# Fitting an antibody to the helical face of an antitoxin

How do you grip a surface where acidic side chains sit right beside greasy ones? Covering the hydrophobic groups also takes water away from the nearby charges, which then need new partners. That is the problem posed by this mostly helical site on an antitoxin from Bacillota.

The target: MKRSDKERLKKIVATWESLKAEMHKRGITPELLLEDEFSQWAVTTPLYNIGEQVYQLSPEFKASYPEQPWNMVAGLRHRLVHDYDGINWSIIVEVLFEDMEPFVTAVNAILAGM

The starting antibody Fv: VH: QVQLQESGPGLVKPSETLSLTCTVSGFSGTVSFYHWVRQAPGKGLEWLGVIFTSRSTNYNTPFTSRLTISVDTSKNQFSLKLSSVTAADTAVYYCARRSSLALSHWGQGTLVTVSS VL: EIVLTQSPDFQSVTPKEKVTITCRASQSVDSDLHWYQQKPDQSPKLLIKHVSSLESGIPSRFSGSGSGTDFTLTINSLEAEDAATYYCQQYYSDELTFGQGTKLEIK

In silico complex, binder last:
Amino acid sequence: MKRSDKERLKKIVATWESLKAEMHKRGITPELLLEDEFSQWAVTTPLYNIGEQVYQLSPEFKASYPEQPWNMVAGLRHRLVHDYDGINWSIIVEVLFEDMEPFVTAVNAILAGM
Amino acid sequence: QVQLQESGPGLVKPSETLSLTCTVSGFSGTVSFYHWVRQAPGKGLEWLGVIFTSRSTNYNTPFTSRLTISVDTSKNQFSLKLSSVTAADTAVYYCARRSSLALSHWGQGTLVTVSS
Amino acid sequence: EIVLTQSPDFQSVTPKEKVTITCRASQSVDSDLHWYQQKPDQSPKLLIKHVSSLESGIPSRFSGSGSGTDFTLTINSLEAEDAATYYCQQYYSDELTFGQGTKLEIK
């Protein structure tokens, strides 16, 4: 595994832990996120950054862990900035509250084996 | 493990309302995304719509005037109502739950026949 | 509406052979595509998420590839139990659509 991949994984974990803590502190729920523009703004940049880090991971590294949702997470960068007719918050809500924690747990397990 | 079970009448008369319920068990997530999908005999899968935990819905465009999806969180159930049915609405109806943005859990399906 | 067109509609195949099924979208769906398997008289079963991620419990003989408008499901060494109808499904749009299905039968 390349050193840049390891550093990107560390940044993914750190960014997620910071976002998760902030969401808890501010009481951001799925319902609030669907309705409240400030909550939407608060999660956009951290999620975009996580998506960008996954996008930049080497193809060889991602091929070593084919069960991980690399495409789904990397797709956040397009969904949050470049998607048609605005952001699909139904997708973002699921990613934030259901999918990201298992993904980051897997990333931590990969890091521990390095 | 999430399990889904469809229930409701198997026979509905033309022009009446098709009404189905999906009972969910083993749910442990924070967000609930429940879909209805149907399959006419010998045909492919047709997505009908989705309901979110917040009661937000999105319906397949041809069904927007006839379809209502609702949820009863106290009973762990969500429902489908399709009004003004015709023989073209005869199908197996599936409820499904989204996880990882995919329909990862499906009920066993229930056949609804629209006939006089 | 995003239309997904699968090819072929039907294929009779011999066990141990490699099978390729294609799905073509009417517009780019990036990597927002899943594959499902449906055996006779059963509910659909999720096979592959996000183009290429195998769902848990799915045998490694299944794989997926593609992006944009052209996607492929591959079964590298077909087994008799793989006789089923296969559907692609996009979630790029908030209105989900499925391909028309590809039926595989074992010869």

Every structure and binding outcome here comes from computation, not measurement. Antibody residues are marked HC (heavy chain) or LC (light chain), unmarked residues belong to the target, and numbering is sequential along each chain. Each mutant is built from, and compared with, the best design so far, called the reference.

## CDR-H1 and the Phe97 patch

What does HC T30F with LC D32E/D94S do?

Prediction: It is expected to hurt badly. HC Thr30 rests against Pro30 and Phe97, and its backbone hydrogen-bonds to Glu98. Phenylalanine holds none of these contacts, perhaps because the ring is too bulky. LC Glu32 keeps the salt bridge to Arg79, while LC Ser94 gives up only a faint touch on Asn88.

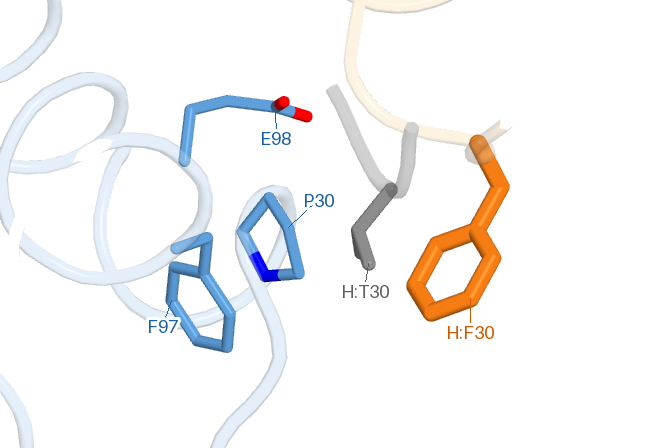
HC T30F beside Pro30, Phe97 and Glu98, with the old side chain gray, the new one orange and the target's residues blue. The close-ups each come from a single predicted structure, whose polar contacts are dashed; only those that persist from model to model count as bonds in the text.

How about HC T30D/F33L with LC Y91N?

Prediction: This mutant should hurt. HC Asp30 keeps the backbone bond to Glu98 but loses threonine's packing, and an acid may be unwelcome beside a glutamate. HC Leu33 no longer reaches Ser90. A new backbone bond from LC Asn91 to Arg79 apparently cannot compensate.

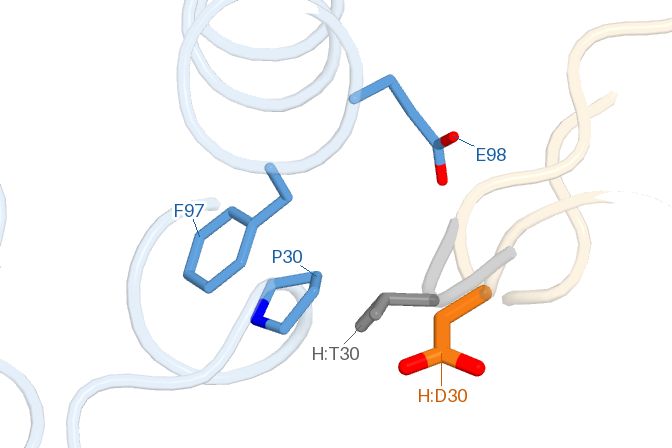
HC T30D with Pro30, Phe97 and Glu98.

## CDR-L2 and the loop around Pro69

What happens with HC S54R and LC S52D?

Prediction: Little change is expected, so the starting design remains the reference. LC Asp52 turns a glancing contact with Asn71 into a hydrogen bond, while HC position 54 finds no lasting partner either way. Some CDR-H1 packing disappears, possibly offsetting the gain.

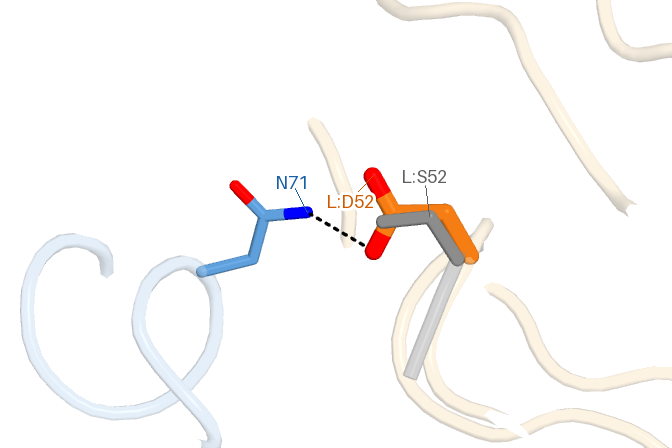
LC S52D next to Asn71.

And HC F33L paired with LC S53L?

Prediction: The pair is expected to help, and both swaps enter the reference. LC Ser53 hydrogen-bonds to the backbone of Gln68, whereas leucine lies against Glu67 and Pro69, whose ring is a natural nonpolar partner. HC Leu33 lets go of Ser90 but stays on Glu94. Elsewhere, LC Asp30 and LC Asp32 pick up His78. The loop packing is a plausible cause, though neither swap is tested alone.

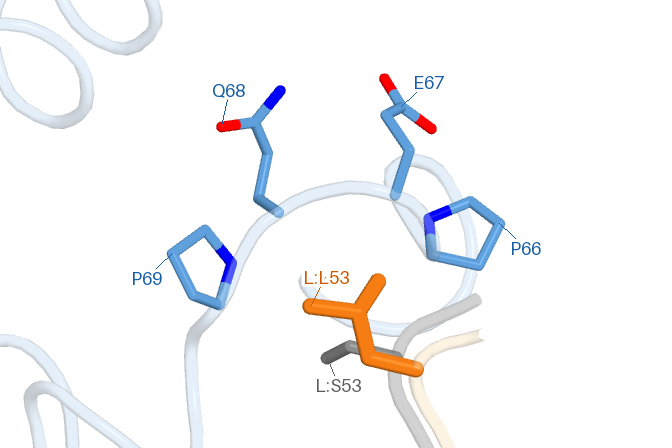
LC S53L alongside Pro66, Glu67, Gln68 and Pro69.

## The heavy-chain loops on the Glu94 helix

What comes of HC G29R/S100L?

Prediction: These swaps are expected to hurt severely. In the reference, HC Gly29 grazes Glu98 and the backbone of HC Ser100 bonds to Glu94. Enlarging both may crowd the helix, but the mutant has no reliable modelled placement in which to check.

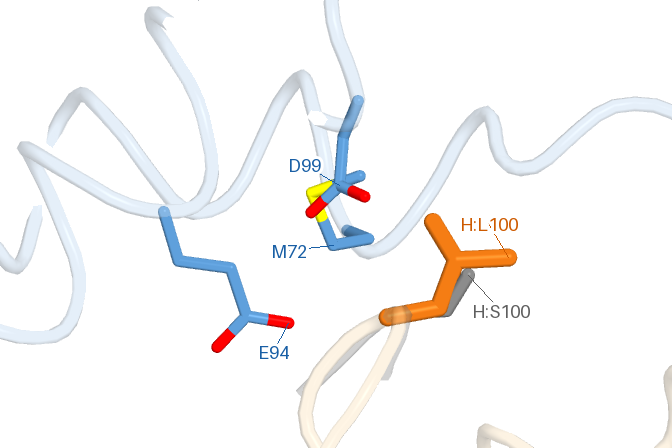
HC S100L with Met72, Glu94 and Asp99.

How does HC V31Y/S104A with LC V51A fare?

Prediction: It is likely to hurt. HC Val31 nestles among Pro30, Val93, Phe97 and Glu98. Tyrosine reaches Glu94 and the backbone of Ser90, but loses Phe97 and the backbone bond to Glu98, suggesting that a compact side chain sits better. The other swapped positions have little or no target contact.

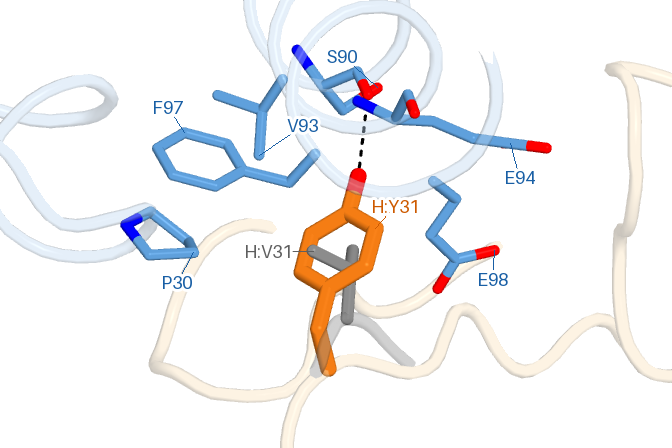
HC V31Y among Pro30, Ser90, Val93, Glu94, Phe97 and Glu98.

What about HC G29R/R98S with LC D94T?

Prediction: Expect this one to hurt a great deal. It removes HC Arg98, which forms a salt bridge with Glu94 and bonds to the backbone of Ser90, and it alters the LC residue touching Asn88. Losing the charge pair is a reasonable suspect, although the modelled complex is too uncertain to show new contacts.

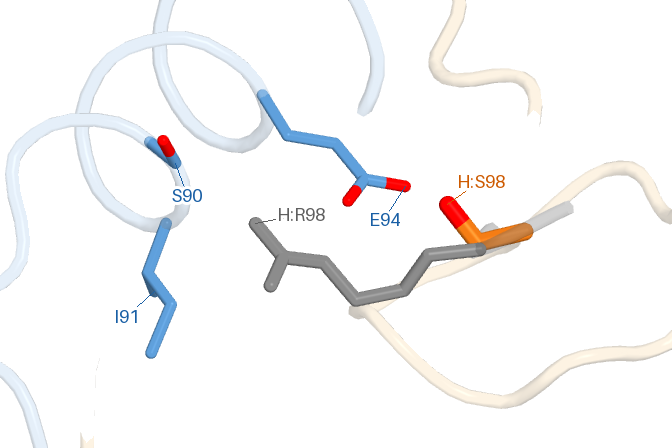
HC R98S near Ser90, Ile91 and Glu94.

Where does HC V31Y/R98S/S100Q lead?

Prediction: The trio should hurt heavily, and no dependable binding arrangement emerges. The original residues supply packing around Val93, the Glu94 salt bridge and backbone bonds to Glu94 and Glu98, so much of the hold on this helix may be disturbed at once.

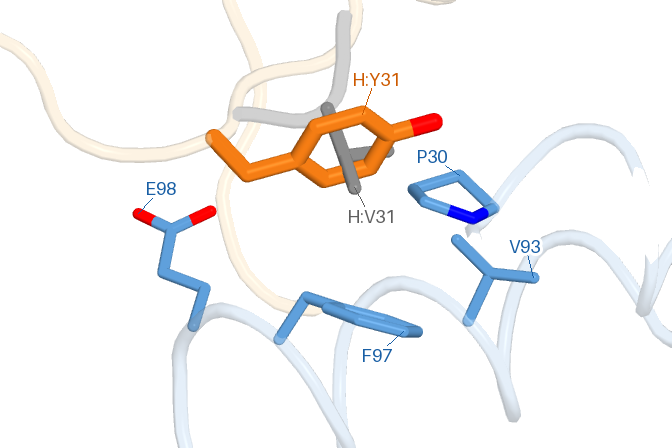
HC V31Y with Pro30, Val93, Phe97 and Glu98.

What is the effect of HC R98Y/L101Y with LC D30L?

Prediction: It is expected to hurt greatly, leaving the antibody's position unresolved. HC Leu101 fits against Met72, Ile91, Glu94 and Val95, where tyrosine may be too large. HC Tyr98 cannot supply arginine's charge, and the LC swap changes a residue resting on His78.

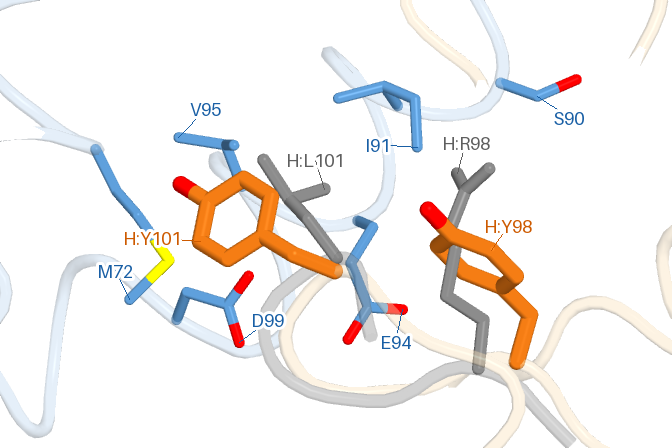
HC R98Y/L101Y amid Met72, Ser90, Ile91, Glu94, Val95 and Asp99.

How do HC T30D/S100Q and LC S31A compare with the reference?

Prediction: Together they should hurt. HC Gln100 leans on Met72 but lacks serine's backbone bond to Glu94, possibly a poor trade. HC Asp30 makes a backbone bond to Glu98, which threonine only brushes in this reference, and LC Ala31 stays against Asn71.

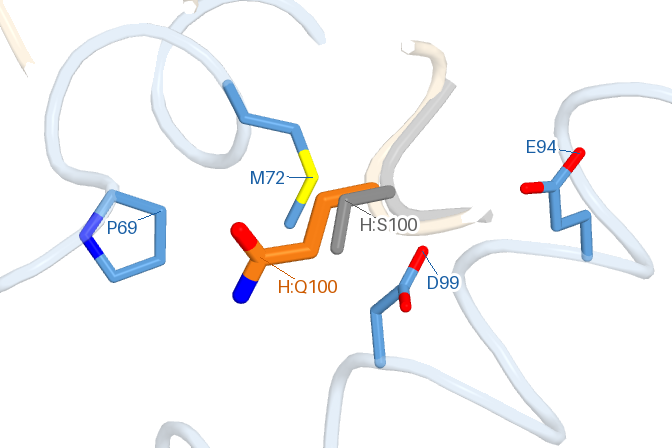
HC S100Q with Pro69, Met72, Glu94 and Asp99.

What if the swaps are HC V31Y/R98S and LC S31L?

Prediction: They are expected to hurt. HC Ser98 offers Glu94 a hydrogen bond in place of a salt bridge, and HC Leu101 loses its backbone bond to the same residue, so the glutamate seems less well served. HC Tyr31 retains most of valine's contacts, and LC Leu31 still meets Asn71.

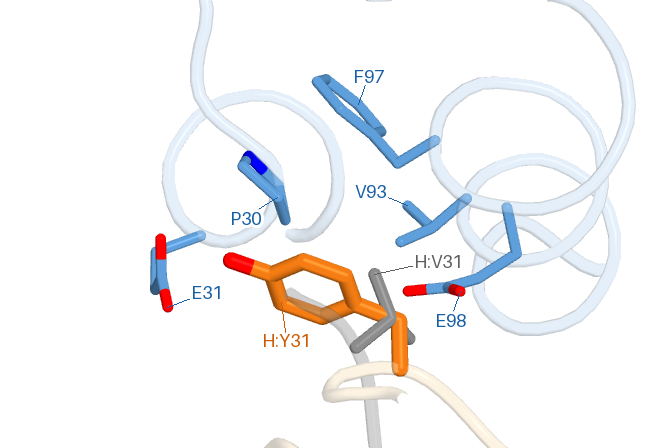
HC V31Y beside Pro30, Glu31, Val93, Phe97 and Glu98.

## CDR-H1 around Glu98

What does HC G29R/V31Y bring?

Prediction: This pairing should hurt sharply. HC Arg29 finds no stable partner, while HC Tyr31 loses Phe97 and the backbone bond to Glu98. LC Tyr91 also drops its backbone bond to Arg79. These losses seem to outweigh a new hydrogen bond from HC Ser100 to Asp99.

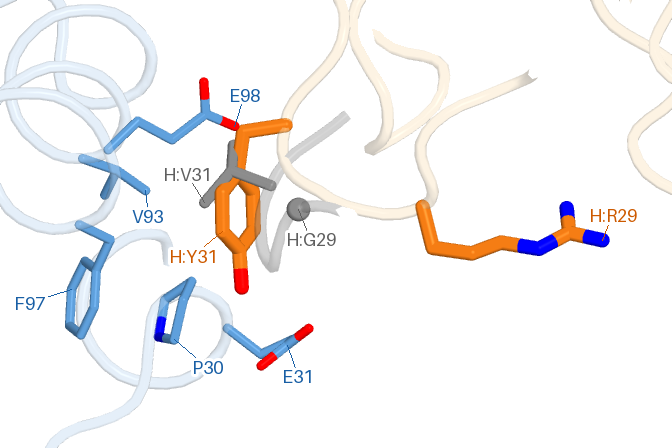
HC G29R/V31Y with Pro30, Glu31, Val93, Phe97 and Glu98.

What about HC F27N/G29R with LC S31K?

Prediction: This mutant is expected to help, and all three swaps join the reference. Where glycine only skims Glu98, HC Arg29 lies along it and forms a salt bridge with Glu94. HC Ser100 gains a bond to Asp99, LC Lys31 keeps the Asn71 contact, and HC position 27 makes no steady contact before or after.

The same arginine appears in mutants that fare far worse, so context evidently matters. It may need HC Val31, HC Arg98 and HC Ser100 intact, or HC Asn27 may let the loop aim it differently.

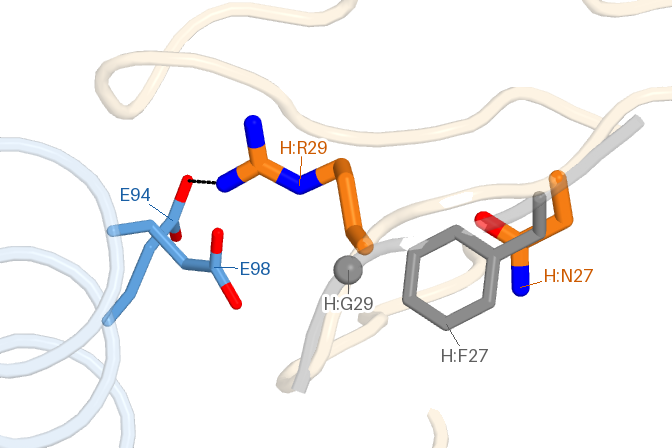
HC F27N/G29R with Glu94 and Glu98.

How does HC T30E/V31Y with LC D94T turn out?

Prediction: It should hurt severely, with no trustworthy model of the complex. HC Thr30 and HC Val31 both bond to Glu98 through their backbones, and an added acid and a large ring could unseat that stretch. The LC swap at the Asn88 contact may also contribute.

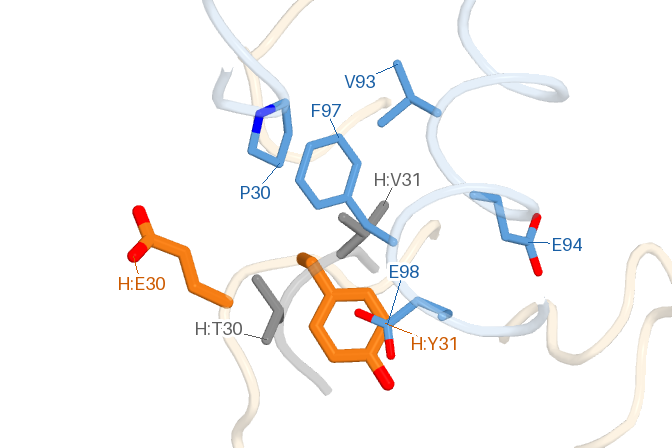
HC T30E/V31Y laid onto the reference's pose, near Pro30, Val93, Glu94, Phe97 and Glu98.

## CDR-H2 and CDR-H3

What follows from HC F52T/L101T with LC Y92T?

Prediction: Expect it to hurt badly. In the reference, HC Phe52 covers Leu34 and Val93, HC Leu101 occupies the patch by Met72 and Ile91, and LC Tyr92 meets His78. Threonine is probably too small and polar to replace them, though the mutant's own contacts cannot be read with confidence.

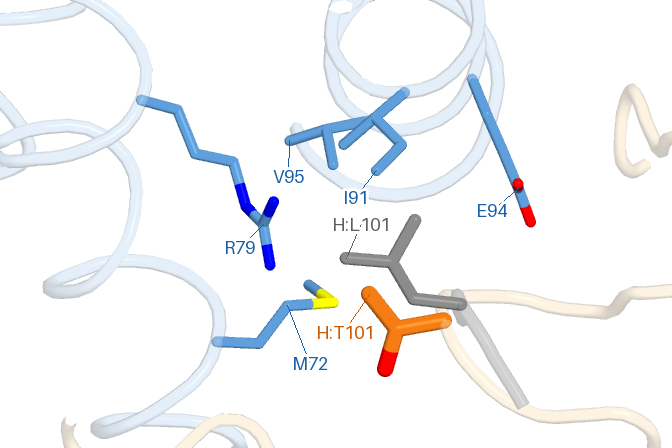
HC L101T laid onto the reference's pose, with Met72, Arg79, Ile91, Glu94 and Val95.

And HC S54L/S100L?

Prediction: The leucines are expected to hurt greatly, and the binding geometry becomes uncertain. HC Ser54 only just reaches Glu31 and Leu34, whereas HC Ser100 bonds to Glu94 and Asp99. That makes the latter swap the likelier culprit, since leucine has no hydroxyl to offer an acid.

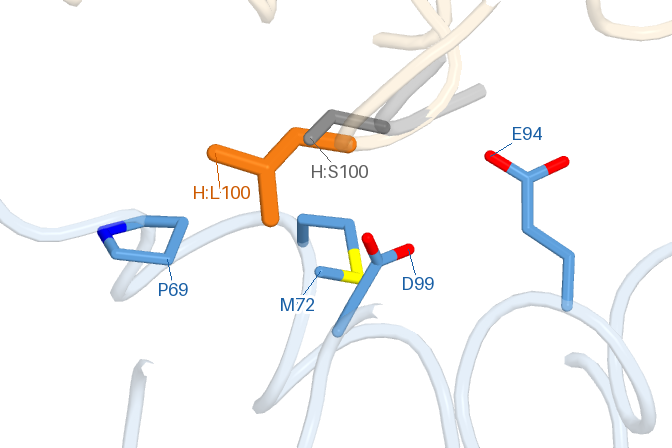
HC S100L beside Pro69, Met72, Glu94 and Asp99.

## The whole interface

The best design carries HC F27N/G29R/F33L and LC S31K/S53L. It is predicted to bind far better than the start, with a confidently modelled interface.

Its sequence: VH: QVQLQESGPGLVKPSETLSLTCTVSGNSRTVSLYHWVRQAPGKGLEWLGVIFTSRSTNYNTPFTSRLTISVDTSKNQFSLKLSSVTAADTAVYYCARRSSLALSHWGQGTLVTVSS VL: EIVLTQSPDFQSVTPKEKVTITCRASQSVDKDLHWYQQKPDQSPKLLIKHVSLLESGIPSRFSGSGSGTDFTLTINSLEAEDAATYYCQQYYSDELTFGQGTKLEIK

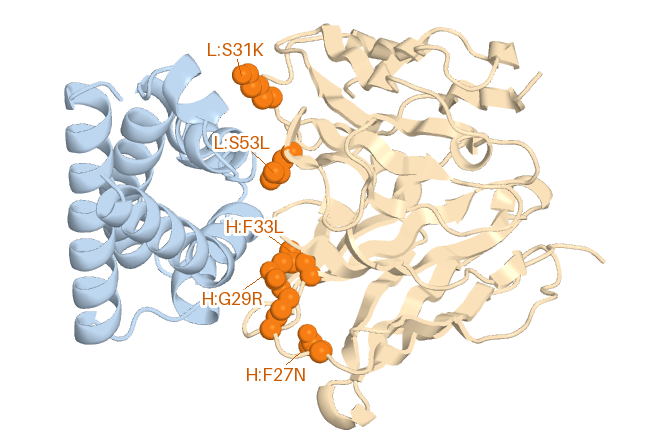
The final complex, with the target pale blue, the antibody pale orange and the side chains that differ from the start as orange spheres.

Because the swaps come in groups, the lessons for single positions are inferences. The predictions favor positive charge around Glu94, supplied by HC Arg98 and, in a suitable loop context, HC Arg29. They favor compact HC Thr30 and HC Val31, with backbones bonded to Glu98, and small, polar HC Ser100 beside Asp99. Hydrophobic packing surrounds this core: HC Leu101 against Met72, Ile91 and Val95, and HC Phe52 against Leu34 and Val93.

Farther out, the favored design puts nonpolar LC Leu53 on Pro69 and pairs opposite charges, LC Asp32 with Arg79 and HC Arg55 with Glu35.

The predictions argue against acids or phenylalanine at HC position 30, tyrosine at HC 31, losing the arginine at HC 98, larger side chains at HC 100, and trading HC Leu101 for something bulkier or smaller and more polar.